# Point mutants of a nanobody against an HTH dtxR-type domain protein

The target is an HTH dtxR-type domain-containing protein from Bacillota.

Target sequence: MRTRESEEMYLETILLLKKKKGNVRSVDVVEELGYAKSSVSRAVNLLIQKGYVNMDRNGDLTLTASGEEKASSVFERHYYITRALIKIGADAALAEANACRIEHVVSDDMFELIKKFAACD

Starting nanobody, numbered sequentially along the chain: EVKLVESGGGLVQPGGSLRLSCAASGFTYPSLQMGWYRQTPGKQRDLVADIYILDFIYYGDSVKGRFTISRDNTKNTVYLQMNSLKPEDTAVYYCARVYRRRLKYYQYWGQGTQVTVSS

Computed backbone of the complex, before any changes:
Amino acid sequence: MRTRESEEMYLETILLLKKKKGNVRSVDVVEELGYAKSSVSRAVNLLIQKGYVNMDRNGDLTLTASGEEKASSVFERHYYITRALIKIGADAALAEANACRIEHVVSDDMFELIKKFAACD
Amino acid sequence: EVKLVESGGGLVQPGGSLRLSCAASGFTYPSLQMGWYRQTPGKQRDLVADIYILDFIYYGDSVKGRFTISRDNTKNTVYLQMNSLKPEDTAVYYCARVYRRRLKYYQYWGQGTQVTVSS
């Protein structure tokens, strides 16, 4: 099942969009991910139901405290995996793309080793 | 049209300071990483510093403690403050930006600005 990976992708995307613009709606998520509107609508509603996302009466999305914690944890994985891939020779765009693929599936134990490697001179 | 423009290069004495700027236009998508690279005469392009979304920062070993990267999101500009400059910092400095659109990753480069450190 890819439920954790899917939730993490949406939360990370909302975080990224909030950094670019103050008001983020489901249409912005559709445009960023290129997914079907119905798929995004269902995912956003599930995240609201789980307490990770709030939507106001104008449709503006915000992360709750728990949603922000989960999104930030995903980004920490992204950062250290990107650094590790650059250290082994990847250029920045290659490292970023592959960090995105790895960050959702790597075990906590392996991530701690990757983090130690990325921090080591 | 996507454009990165570096400025602030020039000639400076050893021990001096310069502040480089990289202004971006035409980007409508969030940037994941913005950074500075340099290419010394006869050598390959090296990463100097980069700044990630949520403000994680990396510095190359040779510049750590002397250079500071920062950004102004309202001006869509990234800065490199270079202090205690040495002759070995002489290089063409390029800014670069990674952004994501529809889960594809793209890297764009500026044209570069010359920094020369000599007496």

Every structure and binding effect described here is computed rather than measured.

## 1. Arg102 to Ile

Mutating Arg102 to Ile in CDR3 lowers predicted affinity, so the starting nanobody remains the parent. Arg102 makes a main-chain hydrogen bond with the backbone of target Glu32 and rests against the target's loop residue Gly34. The mutant cannot be placed reliably. A greasy, β-branched side chain may be a poor fit for this polar spot.

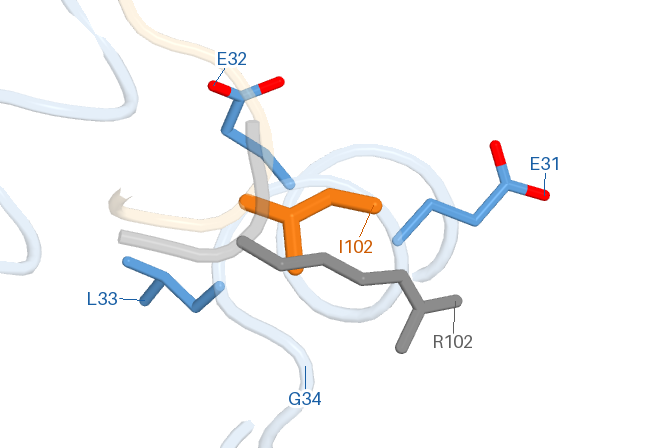
Arg102 to Ile, with the old side chain in gray, the new one in orange, and target Glu31, Glu32, Leu33 and Gly34 in blue. Only one of the repeated predictions is pictured each time, with dashes for its possible hydrogen bonds; some don't hold up in repeat predictions, and the text doesn't count them.

## 2. Arg100 to Lys

Arg100 to Lys, also in CDR3, leaves computed binding about level and is not kept. Arginine hydrogen-bonds to target Thr13, whereas lysine forms a salt bridge with neighboring Glu12. A little packing is lost elsewhere, including CDR2 contacts with target Leu15 and Leu16. Either long, basic side chain seems able to find a partner on this helix.

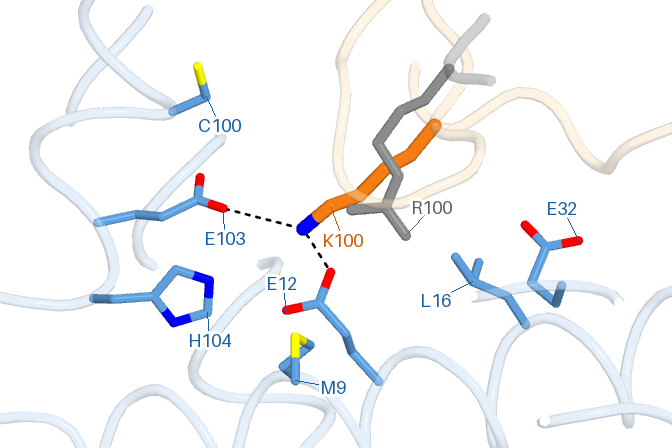
Arg100 to Lys, among target residues including Met9, Glu12, Leu16 and Glu32.

## 3. Ile57 to Lys

In CDR2, Ile57 to Lys makes no real difference in silico, and the parent stands. Both residues hydrogen-bond to target Tyr79 through their main chain, which probably explains why such different side chains are interchangeable.

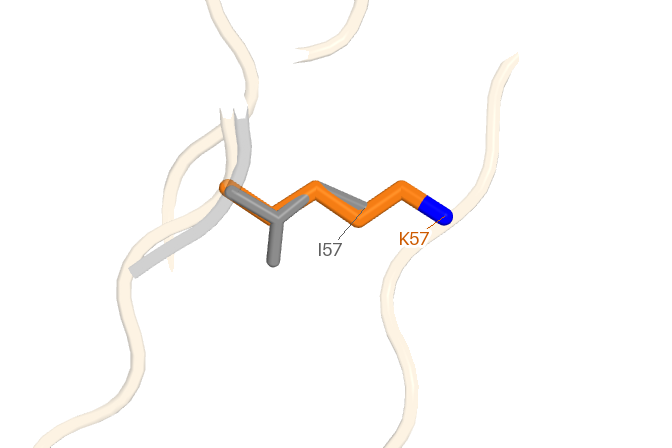
Ile57 to Lys, with no target residue near enough to be drawn.

## 4. Tyr58 to His

Tyr58 to His, at the next CDR2 position, gives a predicted gain and becomes the parent. Tyrosine simply lies against target Arg83, while histidine keeps that contact and adds a hydrogen bond to it. A neutral imidazole can accept a hydrogen bond from arginine, and the smaller ring may also sit more comfortably beside it.

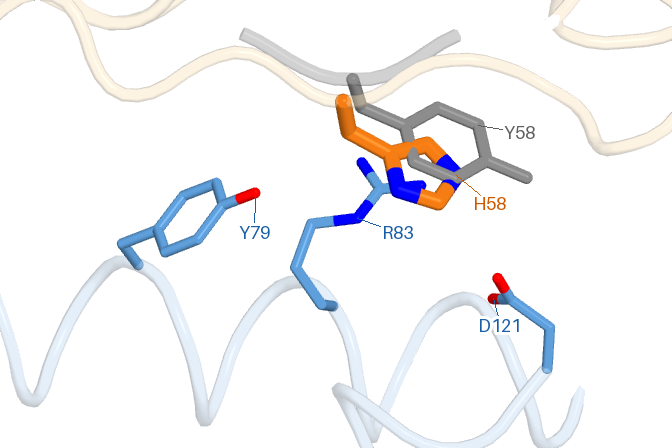
Tyr58 to His, with target Tyr79, Arg83 and Asp121.

## 5. His58 to Lys

With His58 to Lys, computed binding goes down, so histidine stays. The packing and hydrogen bond to target Arg83 both disappear, lysine finds no lasting partner, and the nanobody docks differently. Repulsion between the lysine and that arginine is a plausible cause.

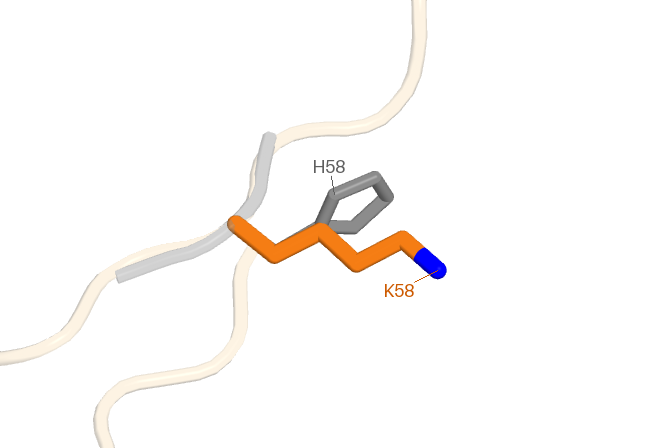
His58 to Lys, with the parent laid onto the mutant's pose and no target residue close enough to show.

## 6. Tyr52 to Asp

Changing Tyr52 to Asp in CDR2 brings a large predicted loss and is discarded. The tyrosine ring lies against Tyr79 and Thr82 on a target helix. No dependable complex emerges for the mutant, but a short carboxylate would be expected to cover little of that surface and to be costly to bury.

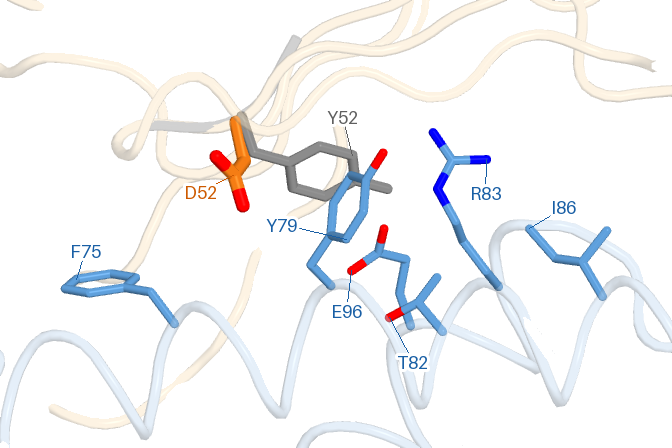
Tyr52 to Asp, with target residues including Phe75, Tyr79, Thr82, Arg83 and Glu96.

## 7. Tyr29 to Arg

Predicted affinity is essentially unchanged by Tyr29 to Arg in CDR1, and tyrosine is retained. It only grazes target Lys20 and Glu32, whereas arginine forms a salt bridge with that glutamate. Ion pairs at the edge of an interface often do little more than repay the cost of shedding water, which may be the case here.

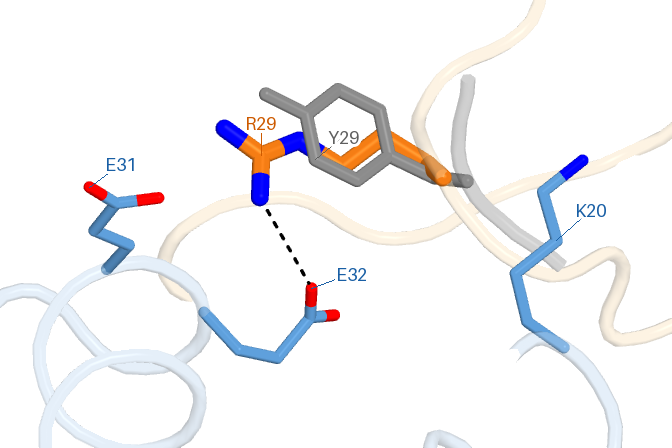
Tyr29 to Arg, beside target Lys20, Glu31 and Glu32.

## 8. Arg102 to Lys

The Arg102 to Lys mutant performs on a par with the parent in silico and is not carried forward. The backbone pairing with target Glu32 survives, the contact with target Gly34 goes, and binder Tyr52 and Phe56 pick up target Phe75. Set beside the isoleucine result, this suggests that a flexible, basic side chain suits the position, with no special need for a guanidinium.

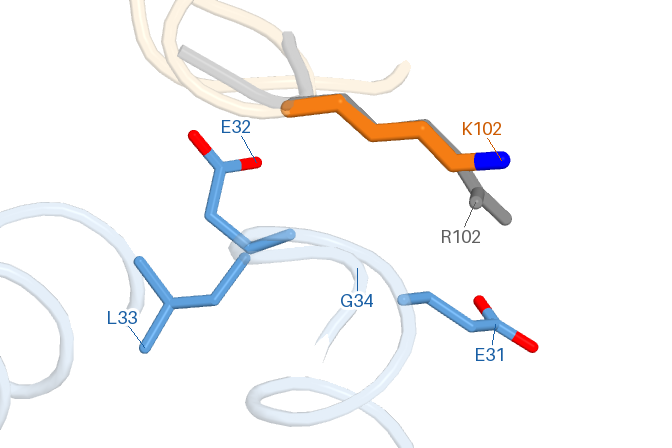
Arg102 to Lys, alongside target Glu31 through Gly34.

## 9. Leu32 to Thr

Computed binding goes up sharply with Leu32 to Thr in CDR1, and this mutant is the new parent. Leucine touches target Leu16. Threonine preserves that contact and also hydrogen-bonds to target Glu96. The position thus lies between a hydrophobic side chain and a carboxylate, and threonine, with a methyl and a hydroxyl, appears to offer something to each.

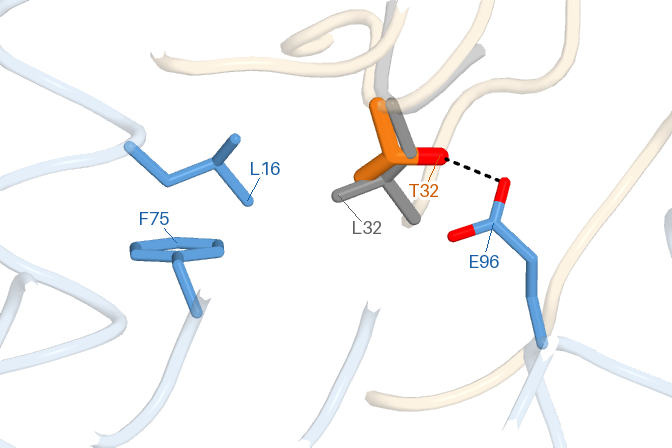
Leu32 to Thr, with target Leu16, Phe75 and Glu96.

## 10. His58 to Asp

His58 to Asp badly underperforms the parent in silico and is dropped. Aspartate does form a salt bridge with target Arg83, in place of the ring's packing and hydrogen bond. However, binder Thr32 loses its bond to target Glu96, and binder Tyr52 and Leu54 come away from target Thr82 and Leu15, respectively. One matched pair of charges apparently cannot make up for a looser fit across the site.

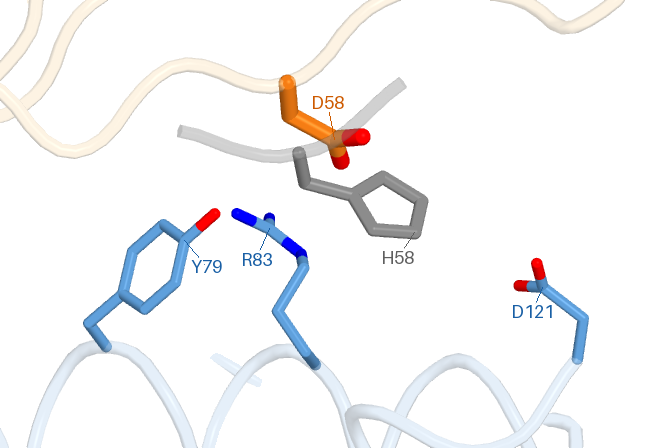
His58 to Asp, near target Tyr79, Arg83 and Asp121.

## 11. Tyr52 to Ile

By the model, Tyr52 to Ile makes the nanobody less likely to bind, and the parent is unchanged. In this parent the tyrosine contacts target Tyr79, Thr82 and Glu96 and hydrogen-bonds to Arg83. Isoleucine reaches only target Phe75 and Tyr79, and the nanobody shifts. New contacts form around those two rings, but binder Thr32 loses its bond to target Glu96, and binder Asp50 its salt bridge with target Arg83. Hydrophobicity alone seems insufficient without the reach of an aromatic ring.

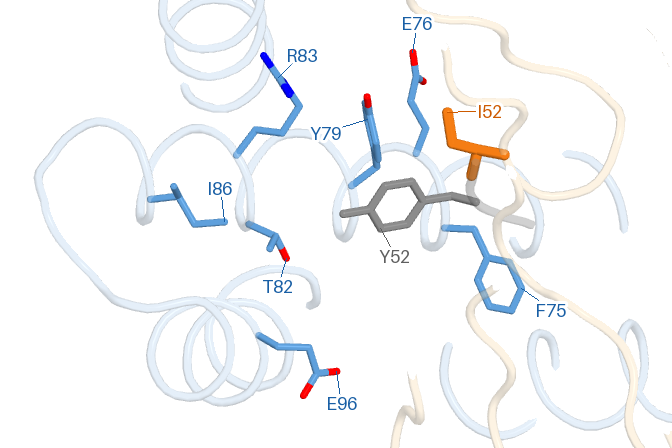
Tyr52 to Ile, with target residues including Phe75, Tyr79, Thr82, Arg83 and Glu96.

## 12. His58 to Tyr

Reverting His58 to Tyr, now with Thr32 in the binder, makes predicted affinity much lower, so histidine is kept. Tyrosine still leans on target Arg83 but makes no hydrogen bond, and that arginine also loses its polar links to binder Asp50 and Tyr52. Farther off, the salt bridge from binder Arg100 to target Glu32 breaks. The bulkier ring probably disturbs the network around Arg83.

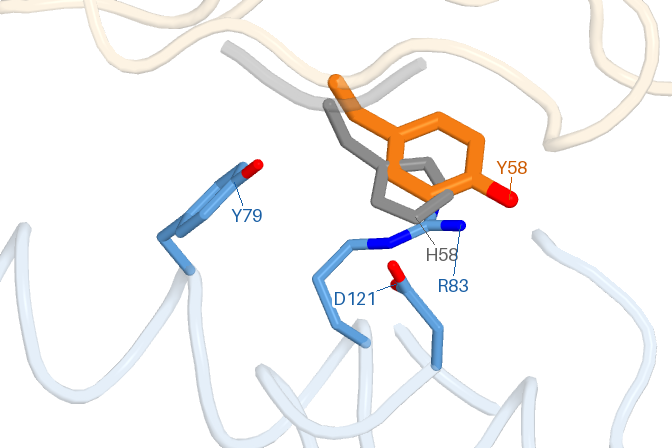
His58 to Tyr, with target Tyr79, Arg83 and Asp121.

## 13. Arg101 to Val

Arg101 to Val in CDR3 produces a large predicted loss and is not retained. Arginine only brushes target Glu31 and Glu32, whereas valine settles against target Leu16 in a shifted complex. Despite new hydrogen bonds elsewhere, the links from binder Thr32 to target Glu96 and from binder Asp50 to target Arg83 are lost. A positive charge near the two glutamates may help hold the loop in register even with little direct contact.

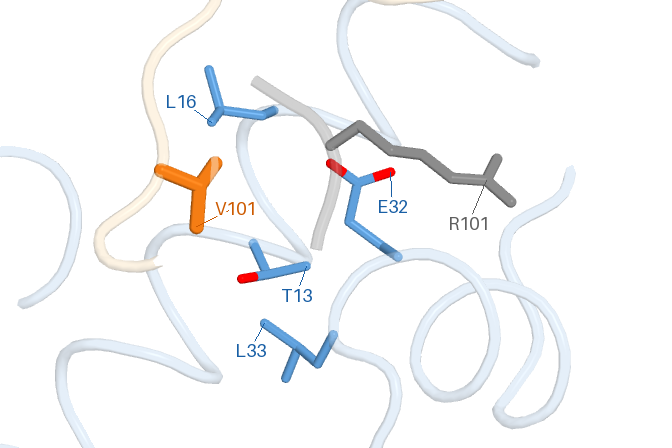
Arg101 to Val, with the parent laid onto the mutant's pose, near target Thr13, Leu16, Glu32 and Leu33.

## 14. Tyr52 to Phe

The Tyr52 to Phe mutant outperforms the parent in silico and replaces it. Removing the hydroxyl costs the hydrogen bond to target Arg83, but the ring still covers target Tyr79, Thr82 and Glu96. Binder Gln33 now touches that glutamate and hydrogen-bonds to it. Taken with the aspartate and isoleucine mutants, this points to the ring as the useful part of the side chain.

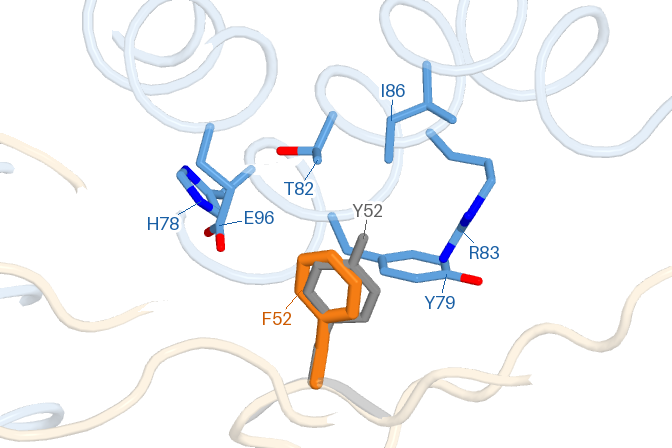
Tyr52 to Phe, with target residues including His78, Tyr79, Thr82, Arg83 and Glu96.

## 15. Leu54 to Glu

On mutating Leu54 to Glu in CDR2, computed binding goes down steeply, and leucine stays. It nestles against target Leu15, Ser72 and Phe75, a largely hydrophobic patch between helices. The mutant has no convincing placement, presumably because a carboxylate is hard to bury there.

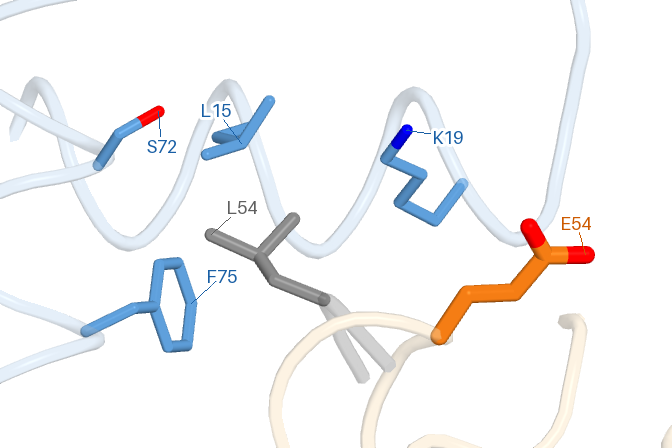
Leu54 to Glu, with the mutant laid onto the parent's pose, among target Leu15, Lys19, Ser72 and Phe75.

## 16. Arg101 to Lys

Arg101 to Lys yields neither a predicted gain nor a loss, so the parent holds. Here the arginine hydrogen-bonds to the backbone of target Glu31, while lysine merely skims target Glu32. That bond appears dispensable, and the contrast with valine suggests that length or positive charge matters more.

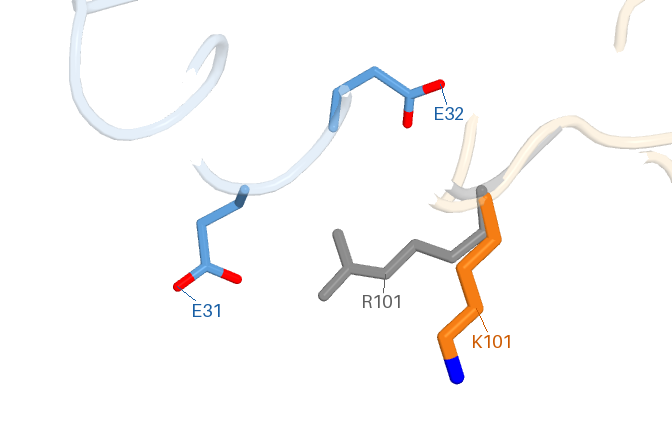
Arg101 to Lys, beside target Glu31 and Glu32.

## 17. Leu54 to Thr

Leu54 to Thr leaves the nanobody far less likely to bind, by the model, and is set aside. Its position on the target is too uncertain to read contacts from. Threonine is uncharged, so charge cannot be the whole story at this position. Filling the space between target Leu15, Ser72 and Phe75 probably takes leucine's nonpolar bulk.

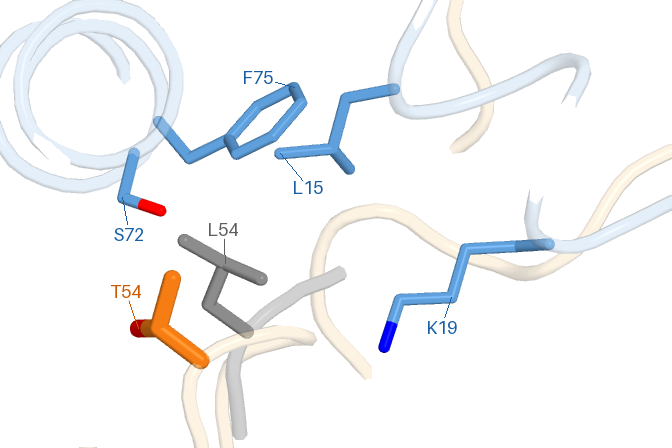
Leu54 to Thr, with target Leu15, Lys19, Ser72 and Phe75.

## 18. His58 to Asp

Repeated in the parent carrying Phe52, His58 to Asp again gives much lower predicted affinity and is not kept. This time the mutant yields no trustworthy complex. Histidine in this parent lies against target Arg83 without a hydrogen bond, so its value may rest as much on the fit of a small ring as on that bond.

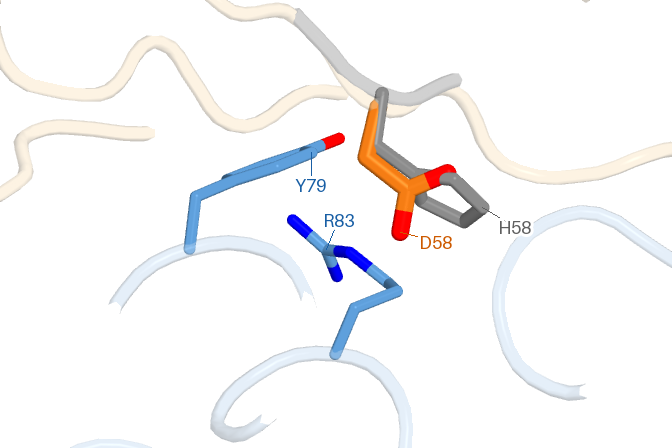
His58 to Asp, with the mutant laid onto the parent's pose, near target Tyr79 and Arg83.

## 19. Arg100 to Thr

Arg100 to Thr causes a large predicted loss, and arginine remains. In this parent it hydrogen-bonds to target Thr13, lies along Leu16 and forms a salt bridge with Glu32. Threonine instead bonds to target Glu96 and touches target Cys100. Meanwhile binder Gln33 loses its hold on Glu96, and binder Arg102 its backbone pairing with target Glu32. Unlike lysine, threonine seems to lack the reach and charge to anchor CDR3 in place.

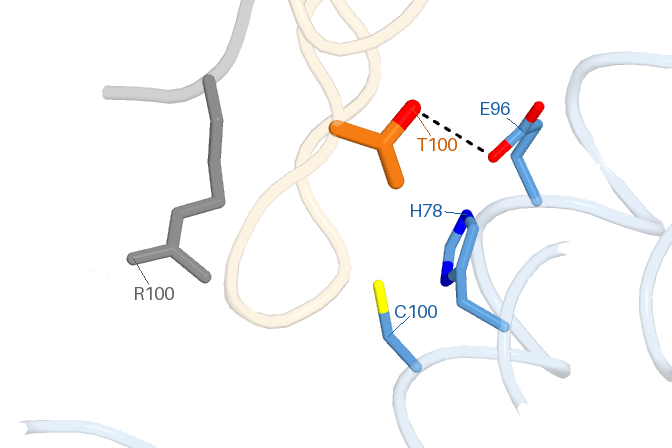
Arg100 to Thr, with the parent laid onto the mutant's pose, near target His78, Glu96 and Cys100.

## The best design and what the target favors

The best design carries Leu32 to Thr, Tyr52 to Phe and Tyr58 to His. Its predicted affinity is much higher than that of the starting nanobody, and its interface is modelled with confidence.

Final sequence: EVKLVESGGGLVQPGGSLRLSCAASGFTYPSTQMGWYRQTPGKQRDLVADIFILDFIHYGDSVKGRFTISRDNTKNTVYLQMNSLKPEDTAVYYCARVYRRRLKYYQYWGQGTQVTVSS

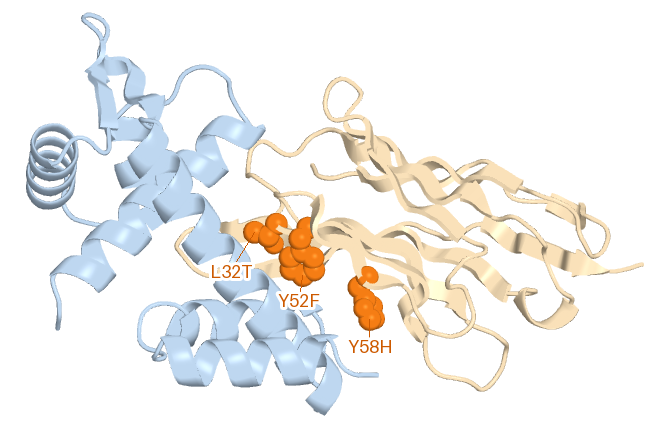
The whole final complex, with the target in pale blue, the nanobody in pale orange and the side chains that differ from the start as orange spheres.

The predictions favor a hydrophobic CDR2 laid across the target's helices. Binder position 52 does best with an aromatic ring, preferably phenylalanine, against target Tyr79 and Thr82, and position 54 with leucine against target Leu15 and Phe75. Binder Pro30, Ile53, Phe56, Leu103 and Tyr105 supply further packing, though their preferences are untested.

Around this core, the model prefers compact polar residues that preserve packing: threonine at binder position 32, between target Leu16 and Glu96, and histidine at 58, against target Arg83. In CDR3 it favors long, basic side chains at 100 to 102, near the target's Glu12, Glu31 and Glu32, with lysine able to stand in for any one arginine. Binder positions 29 and 57 accept a positive charge without predicted benefit.

The changes to avoid, by these predictions, are acidic residues at binder positions 52, 54 and 58, loss of the ring at 52 or of nonpolar bulk at 54, lysine or tyrosine at 58, and short β-branched residues at 100 to 102. A new salt bridge is not enough on its own here, and the favored mutations add a hydrogen bond while leaving the existing packing intact.